# Substitutions in a minibinder against a spore coat protein U/FanG domain

The target was a spore coat protein U/FanG domain-containing protein from the Erythrobacter/Porphyrobacter group, and the sequence used may be just one domain of it.

Target sequence: MTQIAYRIGPIAAASALFVSAPALAQTLSYDLTAEVGQVCGVYNAEGQTIEVDFGALANTPADQFIGRAAGDVTYRCNVRAGFTRTVSSQNGGYLTLGGNTTGDPARRIQFTMQHWGADGFNYQQLTTPRVSTHRDTATNQRYLRGEDARVWFRAYGVRAPAAGGAPAGTRVFAGEYRDTVTITIMAN

Starting binder, 91 residues: DIDDVDFSELDEMLKELGMEFEFFLFLDDGKVKLWVEVKDANGNKTTGVSTVPADEDNPNRVHLRMVFTRVGDSLKVRIYDKNGDLLFRYD

The site centred on two target strands, Y6 to I8 and Q26 to E35, along with the adjoining loops and loop residues including N78, R80, L144 and R145. Binder strand 1 met the first of these strands and binder strand 4 paired with the second, while the binder's opening loop and first helix lay against side chains from both.

All structures and outcomes here came from computational prediction, so they may not reflect real binding. Each step made one substitution in the current lead, meaning the best design up to that point.

## Step 1: D1S

The D1S variant was predicted to bind about as well as the starting design. Both aspartate and serine at the tip of the binder's opening loop only grazed target T33, so the charge apparently mattered little there. The starting design remained the current lead.

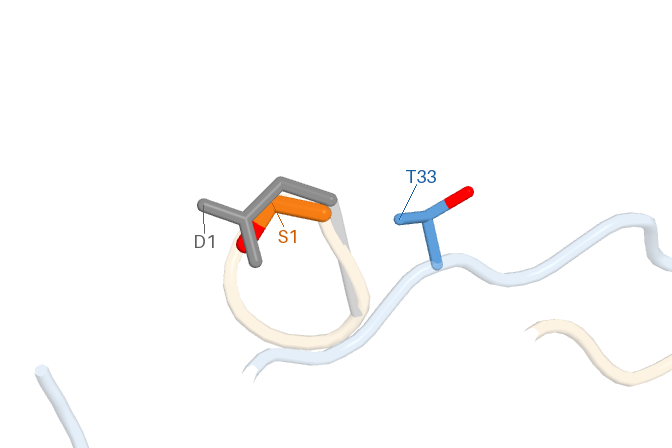
D1S beside target T33, with the old side chain in gray, the new one in orange and target residues in blue. Dashes in these pictures mark polar contacts in a single prediction; the discussion ignores those that don't recur across predictions.

## Step 2: E20S

With E20S, predicted binding was essentially unchanged. In binder strand 1, the glutamate had brushed target P10, and the serine brushed target I8 instead. Binder W35 also lost its packing against target Q141, at no evident cost. The substitution was not kept.

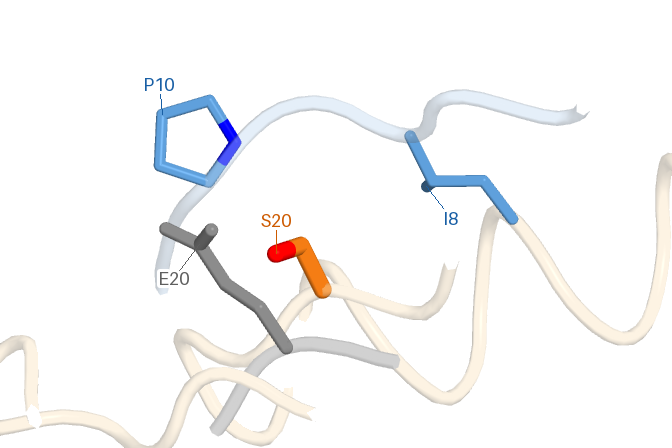
E20S with target I8 and P10.

## Step 3: M19H

The computed effect of M19H on binding was neutral. This binder loop methionine had lightly touched target G9 and P10, whereas the more polar histidine made no lasting contact. That light touch was probably worth little, and M19 stayed.

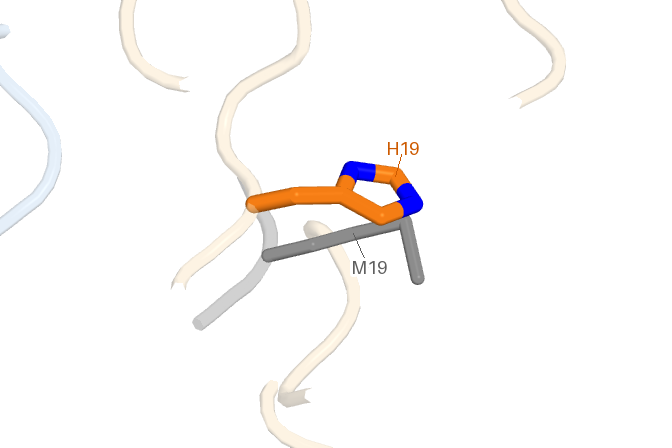
M19H, with no target residue near enough to be drawn.

## Step 4: M66L

M66L was expected to bind about as tightly as the current lead. In binder strand 4, M66 hydrogen-bonded backbone to backbone with target Y30 and rested against target L32. Leucine preserved this arrangement and added packing against Y30, but one hydrophobic side chain seemed to serve as well as the other. It was not adopted.

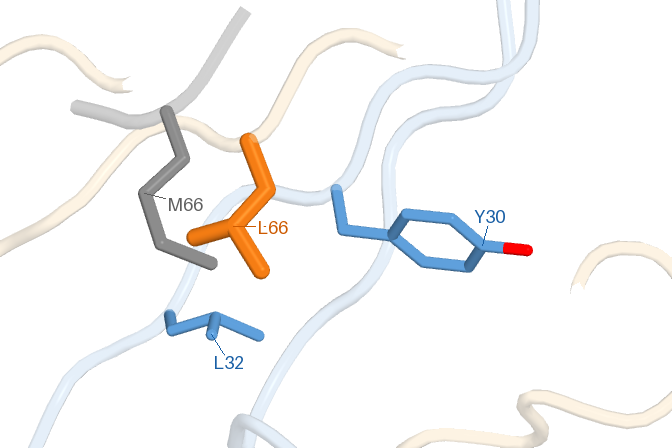
M66L with target Y30 and L32.

## Step 5: F24A

Making F24A improved predicted binding. The phenylalanine in binder strand 1 had lain against target A5, L144 and R145, while alanine kept only L144. Next door, binder F23 gained packing against target L32.

One plausible reading is that the ring was too bulky for this spot, and that trimming it let the strand settle more comfortably against the target. A side chain that touches more is not necessarily a better fit. The F24A variant became the current lead.

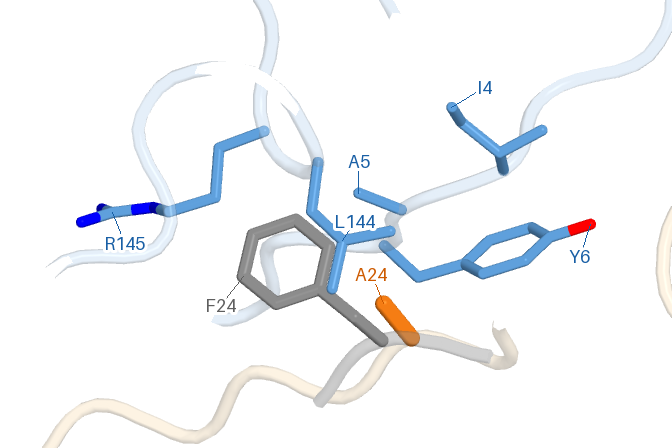
F24A with target I4, A5, Y6, L144 and R145.

## Step 6: E16Y

E16Y had no appreciable effect on modelled binding. The glutamate in binder helix 1 had no stable contact, but tyrosine reached target P22, and aromatic rings often pair well with proline. Binder R70 also picked up P22 and a hydrogen bond to the backbone of target A23, while binder V71 lost target A25. These shifts brought no net benefit, so E16 stayed.

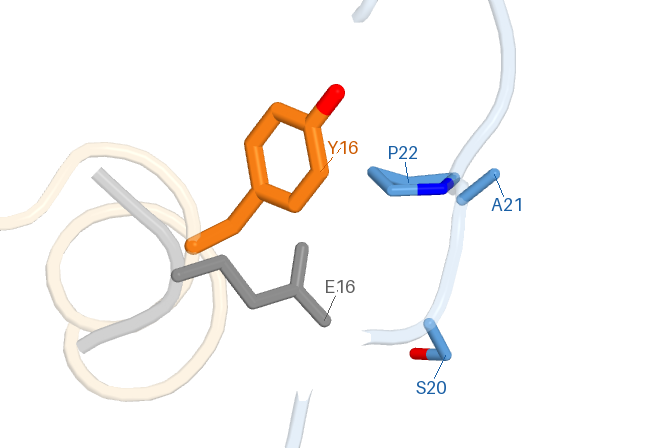
E16Y with target S20, A21 and P22.

## Step 7: D11E

The D11E variant was likely to bind about as well as the current lead. D11, in binder helix 1, had hydrogen-bonded to the backbone of target G9 in the starting design but had no consistent contact in the current lead. The longer glutamate kept the negative charge and packed against target I8, which was not enough for it to be carried forward.

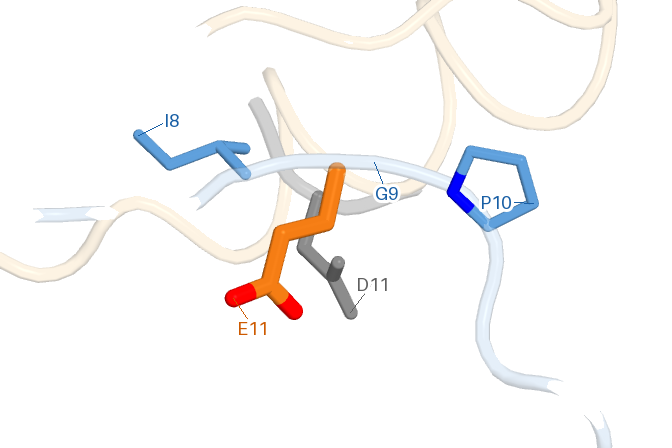
D11E with target I8, G9 and P10.

## Step 8: M66F

After M66F, predicted binding stayed level. Like leucine, phenylalanine kept the strand 4 backbone bond to target Y30 and packed against both Y30 and L32. Elsewhere, binder E22 gained contact with target Y6, and binder F23 lost target L32. Position 66 appeared to accept hydrophobic side chains of several shapes, and methionine was retained.

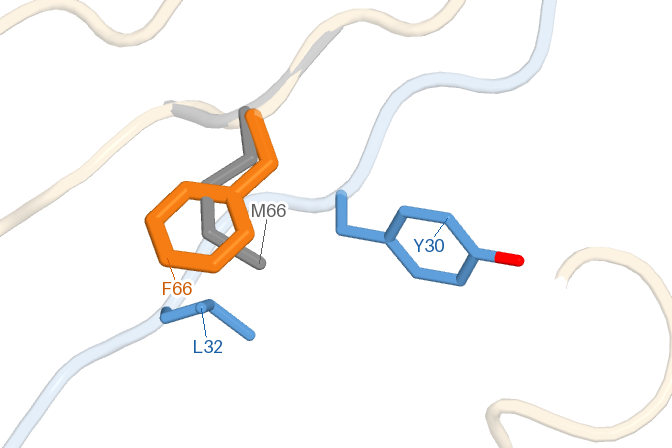
M66F with target Y30 and L32.

## Step 9: E22Q

The predicted effect of E22Q was strongly unfavorable. The glutamate in binder strand 1 had packed against target R145 and formed a salt bridge with it. Glutamine lost both interactions and lay against target R7 instead, and a new backbone hydrogen bond between binder L25 and target I4 did not compensate.

The two side chains are nearly the same size, so the missing negative charge is the likeliest cause. An amide can hydrogen-bond to arginine but cannot offset its charge. E22 stayed.

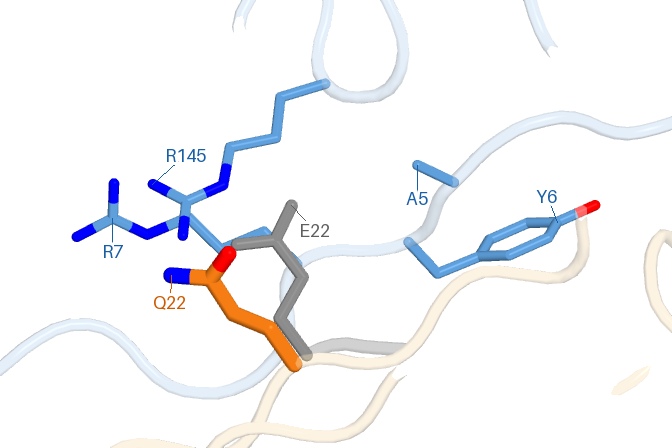
E22Q with target A5, Y6, R7 and R145.

## Step 10: L64F

L64F was expected to match the current lead in binding. The backbone bond from binder strand 4 to target L32 survived, and the larger ring added packing against that residue. Binder F23 lost its own contact with L32, so one phenylalanine may simply have taken over from another. The substitution was set aside.

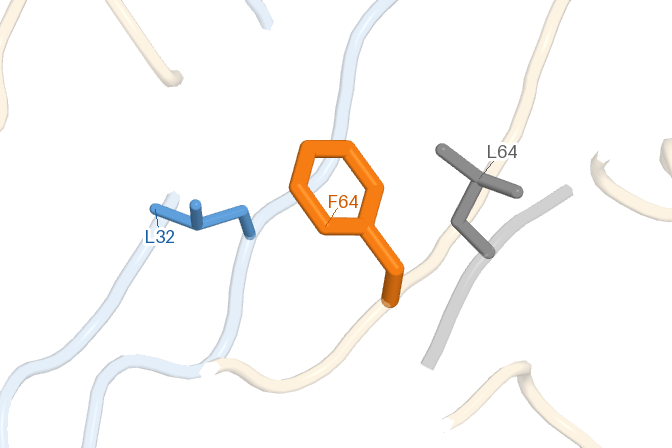
L64F with target L32.

## Step 11: E9I

Introducing E9I left computed binding much the same. Glutamate and isoleucine at this position in binder helix 1 both rested against target L28, and in the variant binder E20 also packed against target P10. Isoleucine looks the more natural partner for leucine, but the glutamate's methylene groups may already have supplied enough nonpolar surface. E9 remained.

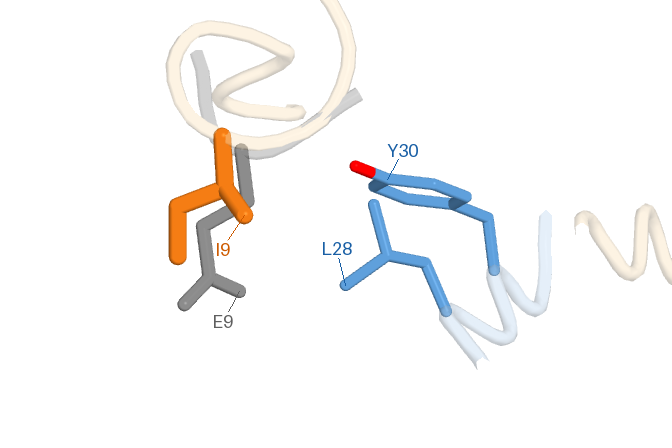
E9I with target L28 and Y30.

## Step 12: A24R

A24R had a severely unfavorable effect on predicted binding. Alanine in binder strand 1 had sat against target L144, but with arginine the complex could not be modelled reliably, leaving no new contacts to interpret.

Alanine had now outperformed both phenylalanine and arginine, which suggests limited room here. Arginine might also have been repelled by nearby target R145. A24 was retained.

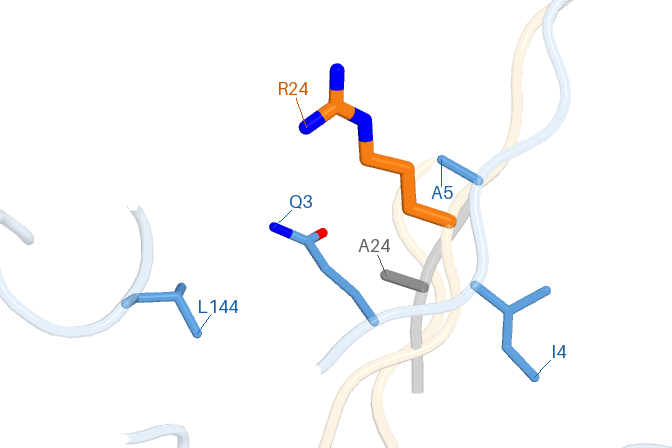
A24R with target Q3, I4, A5 and L144.

## Step 13: R65M

The R65M variant was predicted to bind on a par with the current lead. The arginine in binder strand 4 had formed a salt bridge with target D31, whereas methionine merely lay against that residue. Unlike the bridge made by binder E22, this one seemed dispensable, perhaps because the surrounding backbone bonds already held the strands together. The current lead was unchanged.

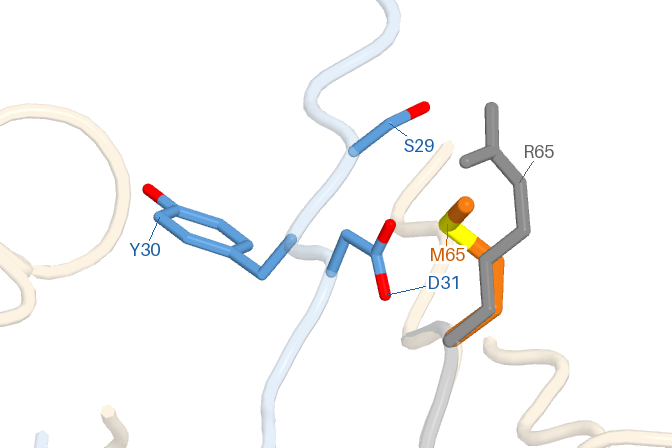
R65M with target S29, Y30 and D31.

## Step 14: R65H

Swapping in R65H produced no real change in expected binding. Histidine replaced the salt bridge to target D31 with a hydrogen bond, and neighbouring binder L64 gained packing against target L32. Charged, polar and nonpolar side chains had all performed similarly at position 65, and arginine stayed.

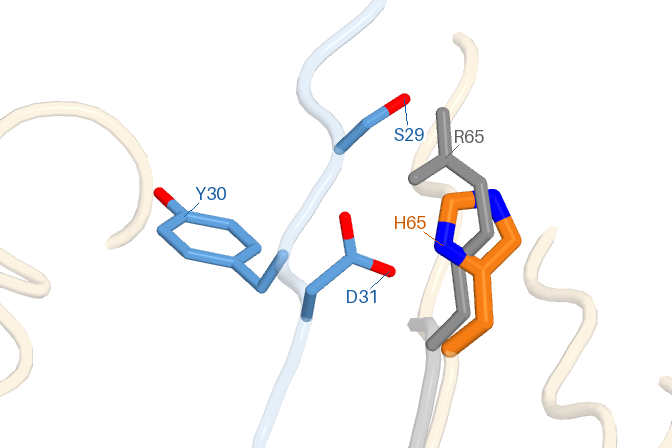
R65H with target S29, Y30 and D31.

## Step 15: E16Q

The modelled effect of E16Q on binding was negligible. Where the helix 1 glutamate had no regular partner, glutamine just skimmed target V19. Together with E16Y, this suggested that binder position 16 was peripheral and its charge unimportant. The substitution was not kept.

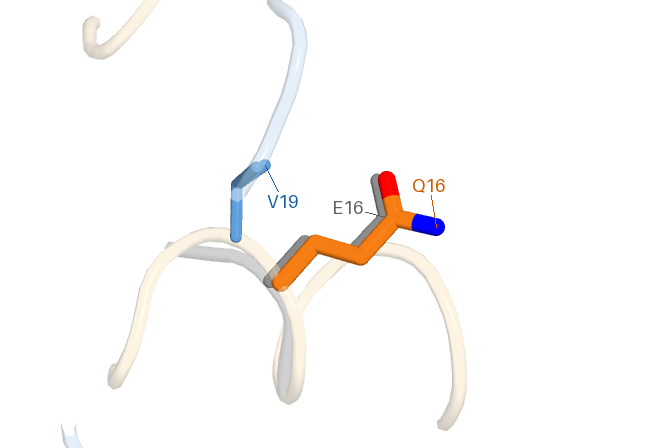
E16Q with target V19.

## Step 16: N58Y

N58Y was predicted to bind far more weakly than the current lead. This binder loop asparagine had hydrogen-bonded to target E35, and tyrosine found no stable contact in its place.

A short amide is well suited to donating a hydrogen bond to a nearby carboxylate, and losing that bond probably contributed. The bulky ring may also have disturbed the loop, which carries binder N60 and its backbone bonds to target V36. N58 stayed.

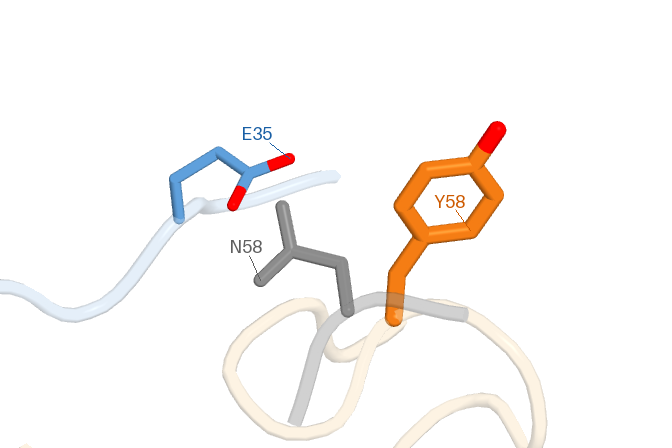
N58Y with target E35.

## Step 17: D11R

With D11R, predicted binding improved. The aspartate in binder helix 1 had lacked a consistent partner, and arginine made only glancing contact with target I8 and G9, so the contacts did not explain the gain.

Since glutamate had packed against I8 without helping, reaching the target was evidently not enough. The charge reversal may have mattered, possibly by easing repulsion within the binder's acidic first helix. D11R joined F24A in the current lead.

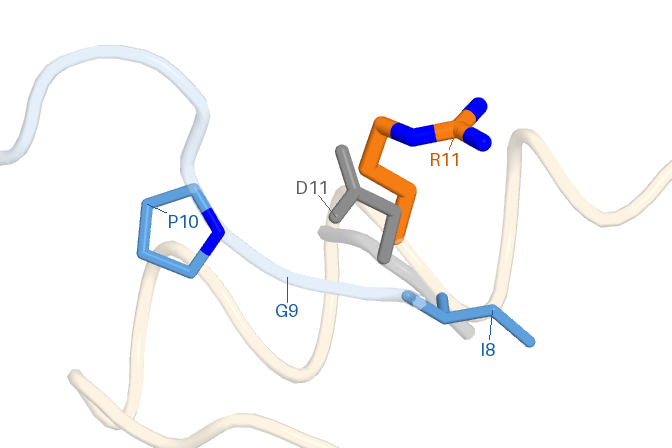
D11R with target I8, G9 and P10.

## Step 18: K15R

The computed effect of K15R on binding was neutral. Lysine and arginine in binder helix 1 carried the same charge, and each only brushed target P10. Binder R70 gained packing against target P22 without apparent benefit, and the substitution was dropped.

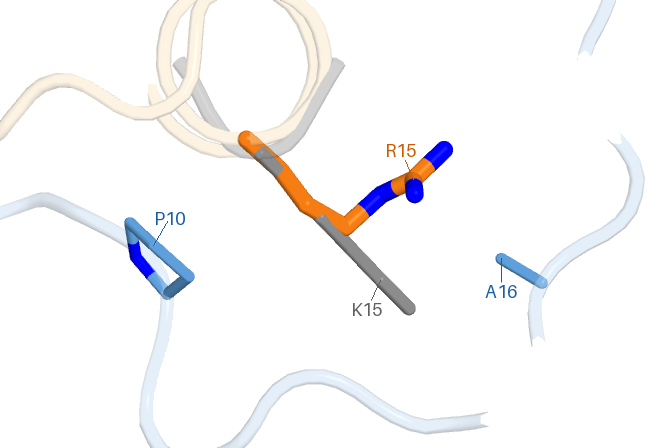
K15R with target P10 and A16.

## The best design and what this target wants

The best design was D11R/F24A, which was predicted to bind far better than the starting design, with a confidently modelled interface.

Final sequence: DIDDVDFSELREMLKELGMEFEFALFLDDGKVKLWVEVKDANGNKTTGVSTVPADEDNPNRVHLRMVFTRVGDSLKVRIYDKNGDLLFRYD

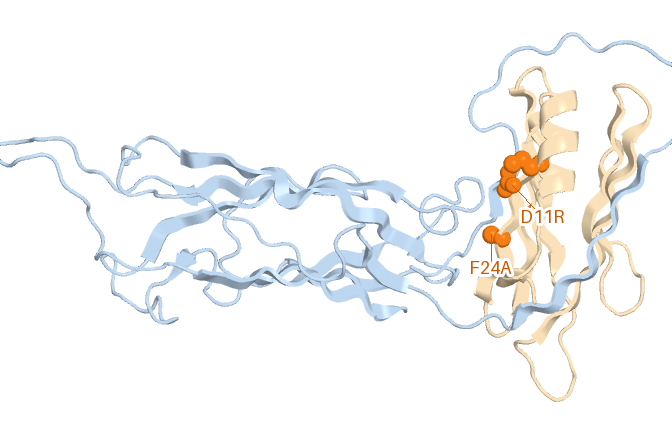
The whole final complex, with the target in pale blue, the binder in pale orange and the side chains that differ from the start as orange spheres.

The predictions favored a binder built on strand pairing. Binder V62, L64, M66, F68 and R70 made backbone hydrogen bonds along the target strand from A34 back to Q26. Binder F21 and F23 paired with target I8 and Y6, and binder L27 with target N78 and R80. Hydrophobic binder residues, including I2, V5, F7, L10, M13 and F23, covered target Y6, I8, L28, Y30 and L32. Most of these positions were never varied, so their importance rests on the modelled structure alone.

Among the binder positions tested, the predictions favored a small side chain at 24, against target A5 and L144, and asparagine at 58, hydrogen-bonded to target E35. They also favored a negative charge at 22, where the final design's glutamate bridged target R7 and R145, with binder E37 also pairing with R145. Arginine was preferred over either acidic residue at 11, for uncertain reasons. Positions 64 and 66 accepted the hydrophobic alternatives tried, while 1, 9, 15, 16, 19, 20 and 65 were indifferent to their substitutions.

The predictions argued against neutralizing E22, putting tyrosine at 58, or placing a large side chain, especially arginine, at 24. They also gave little reason to add packing for its own sake, since the variants that added it at 16, 64 and 66 were expected to bind no better.